# Changing an antibody Fv against a carboxymuconolactone decarboxylase family protein

The target, a carboxymuconolactone decarboxylase family protein from the Terrabacteria group: MEFEFTREEMKQATPALAEYNQNVLWDEMWERPGLSKRDRSLITLAYVISVGRPGPIEFHIPFGLHNGLTKEEISEVITHMAFYAGFPAASNASIIAADVLGEE

The starting Fv: VH: EVQLVESGGGLVKPGGSLRLSCAASGFTVDESSMHWVRQAPGKGLEWVSSIGLFGAGIYYADSVKGRFTISRDNSGNSLFLQMNSLRVEDTAVYYCAREGYVYNGFEYYPDNFNWGQGTLVTVSS VL: QSVLTQTPSASGTPGQRVTISCSGSRSNVDADFDYWFQQFPGAAPQLLIYRGTNRASGVPARFSGSKSDTSASLAISGLRSEDEAHYYCAAKLKRTKKRVFGGGTKVTVL

Modelled complex:
């Protein structure tokens, strides 16, 4: 799987960070056997919802589905996080989920 | 190098069906937003349908909703458009397109939009 | 009628600056303008601008994009004969997440 994980400016300015992002975070940490990719997605979703940046939320919701979460489980994660990260953070994630999980 | 090659176009009668295929190389279709865009002879571009990252977010233009179905095959790295109940106004060159995204743990945004060569669909009695 | 209204045509002599505009056709169009495409006769479109202002790889610096909440513009400075083409803006509708294109602008080099 060769997903583009780094901006060209970041590769130029911080080459070690770009290497660690690809070679350690994605190629090693996400591949460690101690937690499934599903469980790693749950943890990562809780984190990105709490931080509240749209980009990570927009990516990790569909990535969670890819890793075995259901739409119902993603809804439960967002709802759960309202009581730990606050309702504004959960509402932000809810709006993004509606956008990225839309079907016709 | 990103490449998209459409096939399956041809002549079909109104009410008929066609299935368009798009063979992708240089990227994984599952990791991009994929689009079908059409252009009637002498006219502008009209978006038809899209499928999002990892299959999330499937959308259709109102003019094709209920008649067309977008899908992908990750093992064959291909995108498809099943076109049913075809009408004369569906006559167009159909382009497969890839919207490439960057994700660096902080930003998630599109940075590219690649087009195939197009395949002609003619709907005529 | 296109959901996005584009300048229908624009022309200039070599070396001049040409500007193409794109906006919602109605006041209730709420769009996130992102792309400009160039299309030569008989060819597929090619990406010029992404995210409203960024040039795609290999696009000359004389092409520039700008955008606001309600509109987008493409400027071609130092116009050349090879710039004669059709140009399309694109946006994503914020409410429905559907992709829309402008009707296109024919640029003519005199």
């Amino acid at each position: 799987m060769e997903f583009e994980f780094t901006r060209e400016e970041m590769k130029q300015a911080t080459p070690a960070l770009a290497e660690y992002n690809q070679n350690v975070l994605w190629d090693e940490m996400w591949e460690r056997p101690g937690l499934s990719k599903r469980d790693r997605s749950l943890i990562t979703l809780a984190y990105v919802i709490s931080v509240g940046r749209p980009g990570p939320i927009e990516f990790h919701i569909p990535f969670g589905l890819h890793n075995g979460l259901t739409k119902e489980e993603i809804s439960e994660v967002i709802t759960h996080m309202a009581f730990y990260a606050g309702f504004p953070a959960a509402s932000n994630a809810s709006i993004i989920a509606a956008d990225v999980l839309g079907e016709e | 190098e990103v490449q998209l090659v459409e096939s399956g176009g041809g002549l079909v009668k109104p009410g008929g069906s066609l299935r368009l295929s798009c063979a992708a190389s240089g990227f994984t279709v599952d990791e991009s937003s994929m689009h079908w865009v059409r252009q009637a002879p002498g006219k502008g571009l009209e978006w038809v349908s899209s499928i999002g990252l990892f299959g999330a977010g499937i959308y259709y233009a109102d003019s094709v909703k209920g008649r067309f179905t977008i899908s992908r095959d990750n093992s064959g790295n291909s995108l498809f458009l099943q076109m049913n109940s075809l009408r004369v106004e569906d006559t167009a060159v159909y382009y497969c397109a890839r919207e490439g995204y960057v994700y660096n743990g902080f930003e998630y945004y599109p940075d590219n939009f690649n087009w195939g060569q197009g395949t002609l669909v003619t709907v005529s009695s | 009628q296109s959901v996005l209204t584009q300048t229908p045509s624009a022309s200039g002599t070599p070396g001049q600056r040409v500007t193409i505009s794109c906006s919602g056709s109605r006041s209730n169009v709420d769009a996130d303008f992102d792309y400009w495409f160039q299309q030569f006769p008989g060819a597929a479109p090619q990406l010029l601008i992404y995210r409203g202002t960024n040039r795609a790889s290999g696009v000359p610096a004389r092409f520039s994009g700008s955008k606001s909440d309600t509109s987008a513009s493409l400027a071609i400075s130092g116009l050349r004969s090879e710039d004669e083409a059709h140009y399309y803006c694109a946006a994503k509708l914020k409410r429905t997440k559907k992709r829309v294109f402008g009707g296109g602008t024919k640029v003519t080099v005199l």

The site combines helical target residues (W26, parts of G55–H66, and A98–L101) with loops at the N-terminus, R53 and the acidic C-terminal tail. The Fv meets it mainly through CDR-H2 and CDR-H3. Binder residues are labelled VH or VL and numbered sequentially along each chain.

Every structure and binding effect here is computed, and none is measured. Each round is compared with the reference, the best design so far.

## Round 1: VH F54R + I58D

In CDR-H2, VH F54 rests against target F59, P62, F63 and H66, while VH I58 makes backbone hydrogen bonds with target G102 and E104. F54R + I58D is predicted to make binding much weaker.

No reliable pose emerges. A charge on a largely nonpolar patch and a carboxylate beside the acidic tail are both plausible causes.

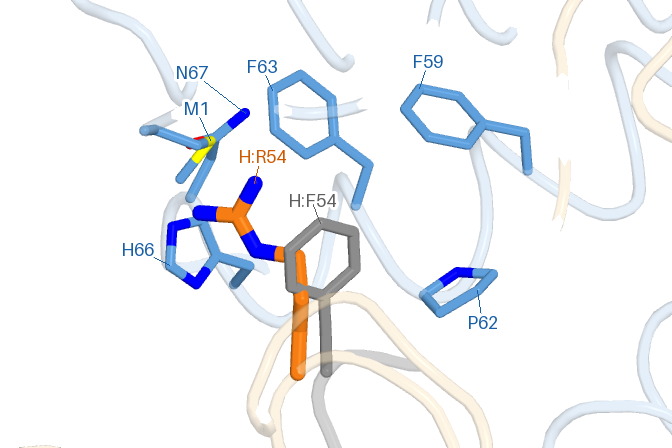
VH F54R overlaid on the reference pose, with the old side chain gray, the new one orange, and target residues including F59, P62, F63 and H66 blue. Each close-up shows one of several predicted models, with close polar atoms joined by dashes; some don't hold up in repeat predictions, and the text doesn't count them.

## Round 2: VH Y103W

VH Y103, in CDR-H3, lies against target W26, P56, F59 and H60, hydrogen-bonds to H60, and pairs its backbone with target E4. Versus the reference, the Y103W variant is probably a far weaker binder.

The variant cannot be placed with confidence. Tryptophan is still aromatic, but its larger ring may not fit this enclosed spot.

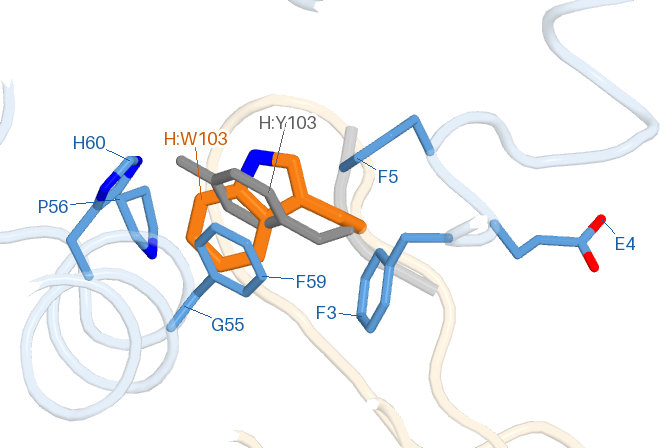
VH Y103W overlaid on the reference pose, near target P56, F59 and H60.

## Round 3: VH Y109H

VH Y109, in CDR-H3, leans on target R7 and hydrogen-bonds to it. Predicted affinity for the target after Y109H: essentially unchanged.

Histidine only grazes R7, and VH K65 loses contact with target E104. The hydrogen bond to R7 seems to contribute little. The reference stays.

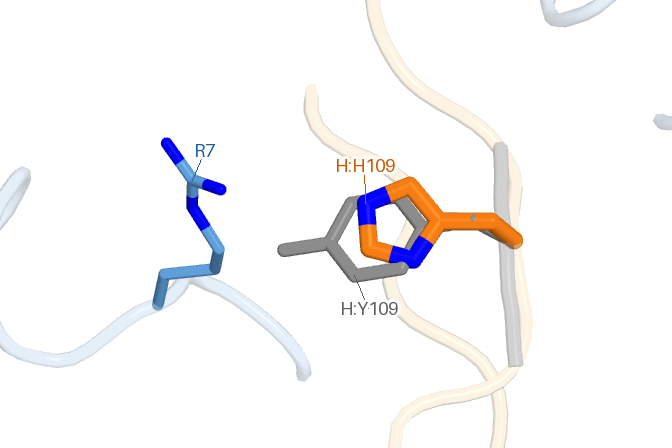
VH Y109H beside target R7.

## Round 4: VH E31D + F54I

VH E31, in CDR-H1, touches target M1 and F3 and hydrogen-bonds to the F3 backbone. VH F54 covers the patch around target P62. In silico, E31D + F54I should sharply lower affinity for the target.

The pose is uncertain. Aspartate may fall short of the N-terminus, or branched isoleucine may cover the patch poorly; this pair cannot separate the two.

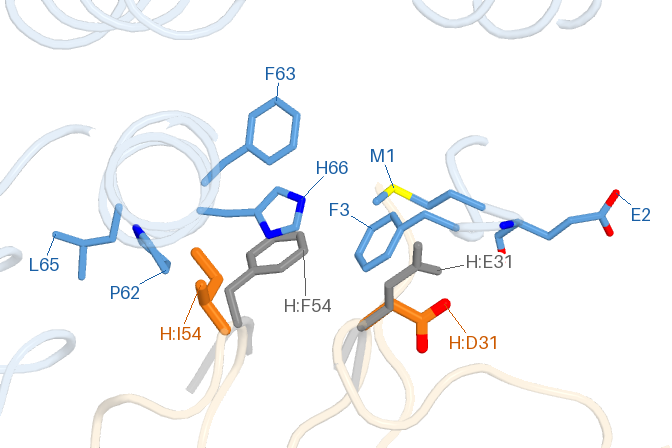
VH E31D + F54I overlaid on the reference pose, near target M1, F3, P62, F63 and H66.

## Round 5: VH F54Y + G57L

VH F54 sits against target F63 and its neighbors, and VH G57, also in CDR-H2, shares a backbone hydrogen bond with target V100. F54Y + G57L makes modelled binding much weaker.

There is no dependable complex to inspect. Both changes add bulk, and leucine may crowd a place where the two backbones meet.

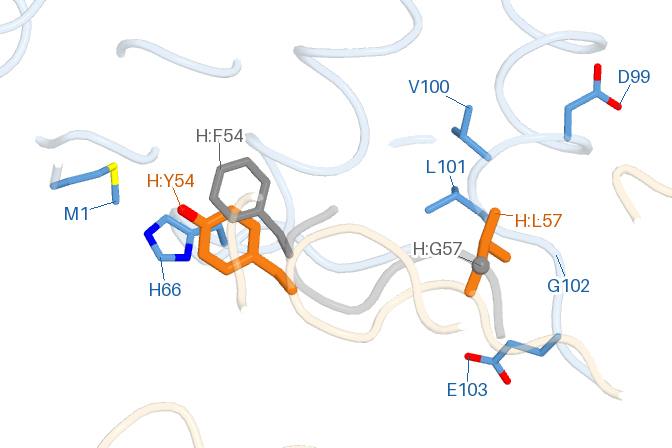
VH F54Y + G57L overlaid on the reference pose, near target H66, V100 and G102.

## Round 6: VH G57P + G105H

VH G57 bonds to the target V100 backbone, while VH G105, in CDR-H3, just brushes target P56. Against the reference, the G57P + G105H variant is expected to be by far the weaker binder.

No convincing pose forms. Proline lacks an amide hydrogen and restricts the backbone, which could disrupt the pairing with V100, though histidine may share the blame.

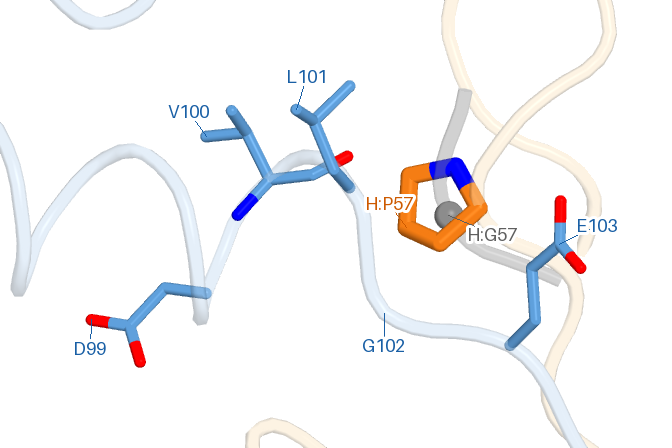
VH G57P overlaid on the reference pose, near target V100, L101 and G102.

## Round 7: VH F106W + VL T96N

VH F106, in CDR-H3, lies against target R53. VL T96, in CDR-L3, has no lasting contact with the target. Computed affinity after F106W + T96N: improved.

VH W106 keeps the R53 contact and adds a backbone hydrogen bond to it, and VH Y60 now rests against target E104. VL N96 stays clear of the target. A broad indole suits an arginine neighbor, making F106W the likelier contributor, although it is not tested alone. Both changes enter the reference.

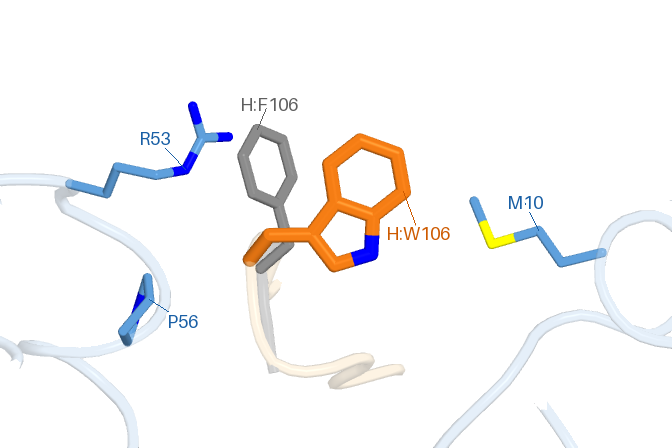
VH F106W near target M10, R53 and P56.

## Round 8: VH Y59R + VL R51Y

VH Y59, in CDR-H2, hydrogen-bonds to the target D99 backbone and touches target G102 and E104. VL R51, in CDR-L2, sits near the like charge of target R7. In silico, Y59R + R51Y should leave affinity about where it is.

VH R59 keeps the hydrogen bond but gives up the other contacts, and VH A56 leaves target P62. VL Y51 makes no regular contact. Relief of repulsion may offset the lost packing, or neither may matter much. Neither change is kept.

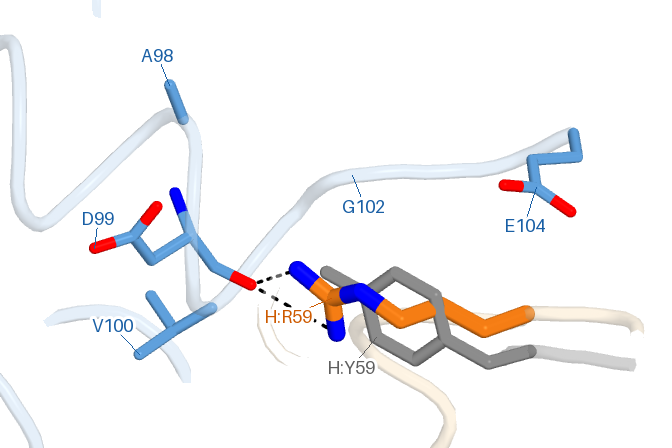
VH Y59R near target D99, G102 and E104.

## Round 9: VH Y59F + N104K

VH Y59 hydrogen-bonds to the target D99 backbone. VH N104, in CDR-H3, touches target M10 and pairs its backbone with target F5. Y59F + N104K is predicted to weaken binding greatly.

The pose is unreliable. Unlike tyrosine or arginine, phenylalanine has no side-chain donor for D99, which could explain the drop. So could a lysine brought near the target's R7 region.

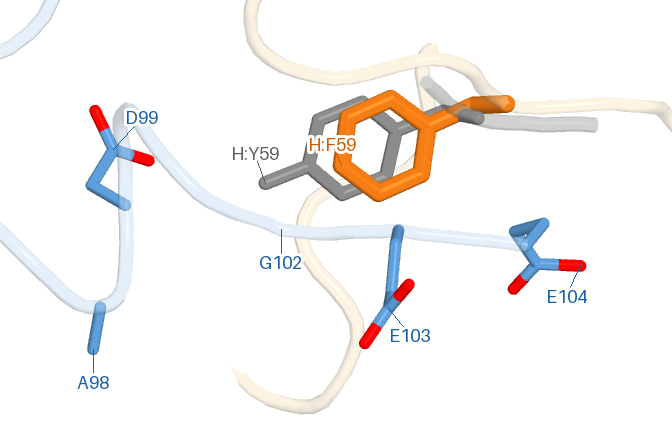
VH Y59F near target D99, G102 and E104.

## Round 10: VH G57T

VH G57 meets target V100 backbone to backbone. Versus the reference, the G57T variant is probably a much weaker binder.

This change alone leaves no trustworthy pose. Together with the leucine and proline variants, it suggests that the position needs glycine's small size or backbone freedom.

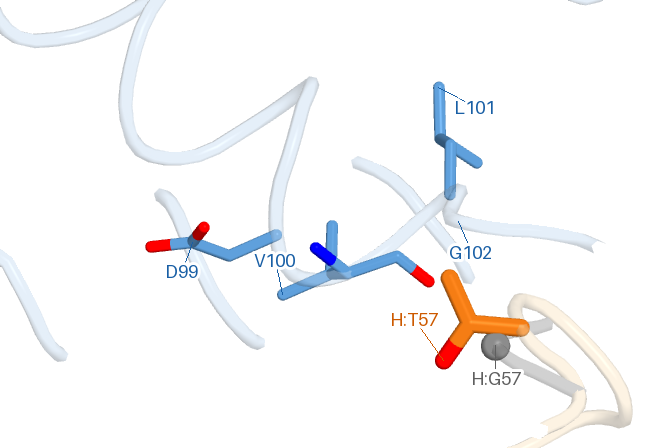
VH G57T overlaid on the reference pose, near target D99, V100, L101 and G102.

## Round 11: VH F54L

VH F54 spans target F59, P62, F63 and H66. Expected affinity for the target after F54L: greatly reduced.

The complex cannot be modelled reliably. Since leucine is also nonpolar, hydrophobicity alone appears insufficient, and the flat phenyl ring probably supplies the fit.

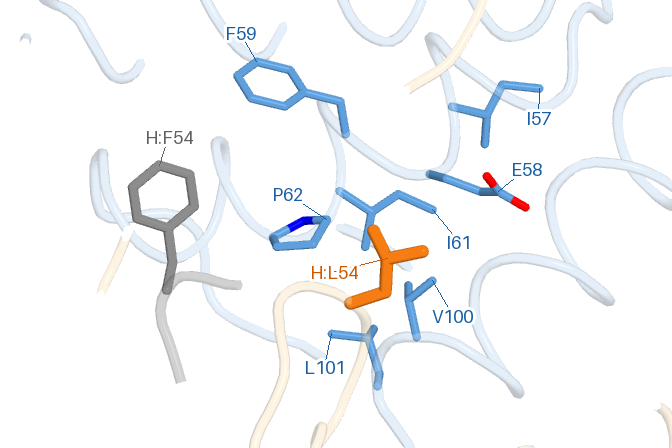
VH F54L overlaid on the reference pose, near target F59, P62 and V100.

## Round 12: VL F33D

VL F33, in CDR-L1, makes no persistent contact with the target. In silico, F33D should raise affinity.

VL D33 does not reach the target either, but VL K97 gains a salt bridge with target E58. The effect may be indirect, through the arrangement of the VL loops, and the contacts do not establish how. F33D joins the reference.

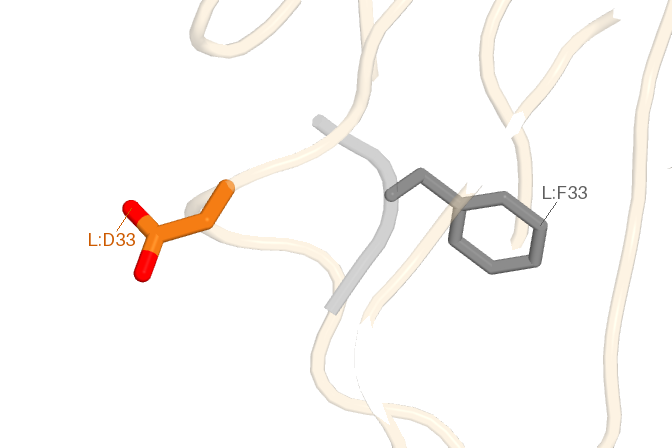
VL F33D, with the earlier binder overlaid on the new pose and no target residue close enough to draw.

## Round 13: VH Y101K + VL K98Q

VH Y101, in CDR-H3, rests against target F3. VL K98, in CDR-L3, forms a salt bridge with target E104. Y101K + K98Q makes predicted binding much weaker.

Both contacts vanish and the pose shifts. VH L53 leaves target F3, and VH I58 loses its backbone bonds to the tail. New CDR-H3 contacts with target R7, N21 and R53 evidently do not compensate. Either change could have unseated the Fv.

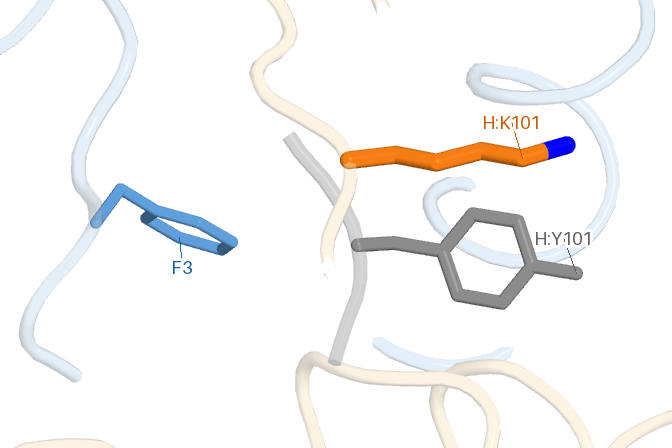
VH Y101K beside target F3.

## Round 14: VH D30N + G105E

VH D30, in CDR-H1, lightly touches target H66, and VH G105 does the same at target P56. Compared with the reference, the D30N + G105E variant is probably the weaker binder.

The Fv adopts a different pose, with VH N30 off the target and VH E105 against target F59. As with histidine in round 6, a side chain at VH 105 may be hard to accommodate, but neither round isolates it.

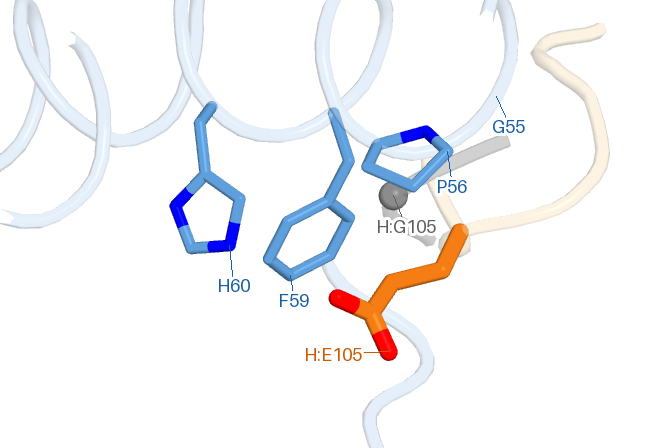
VH G105E near target G55, P56, F59 and H60, with the earlier binder overlaid on the new pose.

## Round 15: VH L53M + Y108W

VH L53, in CDR-H2, contacts target F3. VH Y108, in CDR-H3, lies along target G55, E58 and F59. Modelled affinity after L53M + Y108W: greatly reduced.

VH M53 leaves F3 and only skims target P62, while VH W108 retains E58 and F59. VH E31 loses contacts with target M1 and E2, and VH W106 loses its hydrogen bond to target R53. A looser hold on the N-terminus, excess bulk at VH 108, or both may be responsible.

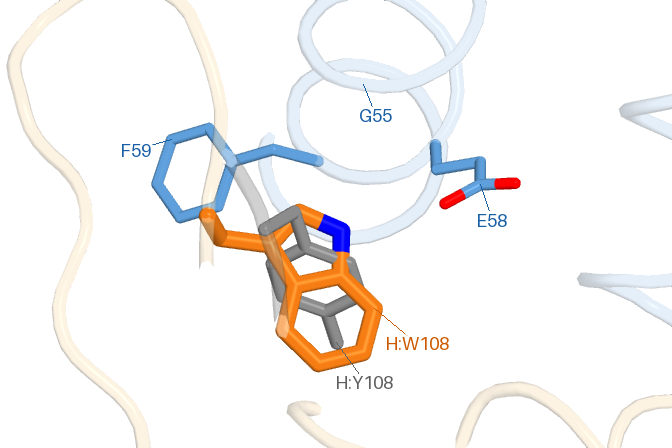
VH Y108W near target G55, E58 and F59.

## Round 16: VH Y108L + D111Y

VH Y108 touches target G55, E58 and F59, while VH D111, also in CDR-H3, has no stable target contact. In silico, Y108L + D111Y should raise affinity substantially.

VH L108 keeps E58 and F59, VH Y111 stays off the target, and VH Y103 loses its hydrogen bond to target H60. These contacts do not explain the gain. Leucine may fit more easily, or tyrosine may steady the loop. Both changes are carried forward.

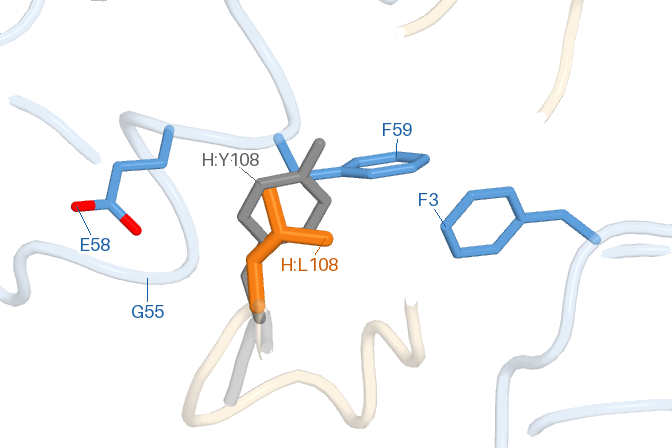
VH Y108L near target G55, E58 and F59.

## Round 17: VH F54Y + Y109F

VH F54 now touches target M1 as well as F59, P62, F63 and H66. VH Y109 only brushes target R7. F54Y + Y109F is expected to make binding much weaker.

VH F109 still brushes R7, but VH Y54 loses M1 and F59. VH E31 also lets go of target F3, and VH V102 of target E4. Because VH 109 tolerated histidine earlier, the added hydroxyl at VH 54 is the likelier cause. The reference stays.

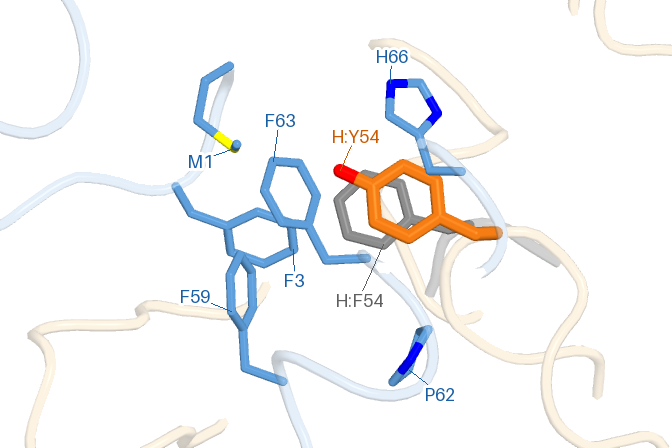
VH F54Y near target M1, F59, P62, F63 and H66.

## The final design

The best design comes from round 16 and carries VH F106W + Y108L + D111Y and VL F33D + T96N. Its interface is modelled with confidence, and it is predicted to bind far better than the start.

Its sequence: VH: EVQLVESGGGLVKPGGSLRLSCAASGFTVDESSMHWVRQAPGKGLEWVSSIGLFGAGIYYADSVKGRFTISRDNSGNSLFLQMNSLRVEDTAVYYCAREGYVYNGWELYPYNFNWGQGTLVTVSS VL: QSVLTQTPSASGTPGQRVTISCSGSRSNVDADDDYWFQQFPGAAPQLLIYRGTNRASGVPARFSGSKSDTSASLAISGLRSEDEAHYYCAAKLKRNKKRVFGGGTKVTVL

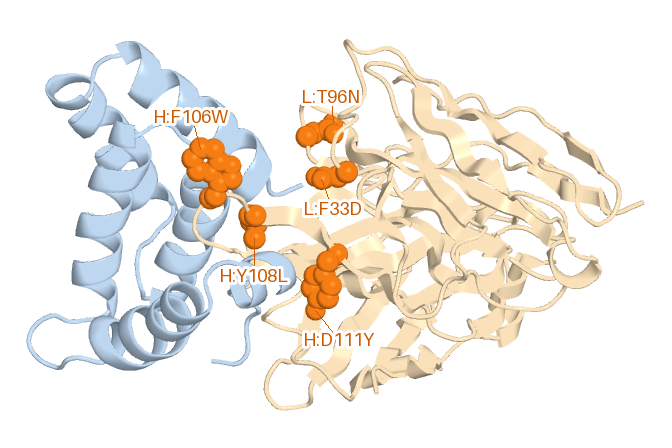
The final complex, with the target pale blue, the binder pale orange and side chains that differ from the start as orange spheres.

## What this target wants

The predictions favor two aromatic anchors flanking target F59: phenylalanine at VH 54 against P62, F63 and H66, and tyrosine at VH 103 against W26, P56 and H60. Fit appears to matter more than general side-chain character.

They also favor holding both ends of the target. At the N-terminus, VH E31 hydrogen-bonds to the backbone while VH L53 and Y101 cover F3. At the C-terminus, glycine at VH 57 and the VH I58 backbone pair with the target's backbone, a donor at VH 59 reaches D99, and VH K65 and VL K98 form salt bridges with E104.

Tryptophan at VH 106 beside target R53 and leucine at VH 108 beside target E58 and F59 are favored too, though each arrives with a partner change. Positions away from the target deserve attention, as VL F33D shows, and VH 109 looks tolerant.

The predictions argue against replacing VH F54 or G57 and against enlarging VH Y103. With less certainty, they also disfavor adding a side chain at VH 105 or giving up the contacts with target F3 and E104.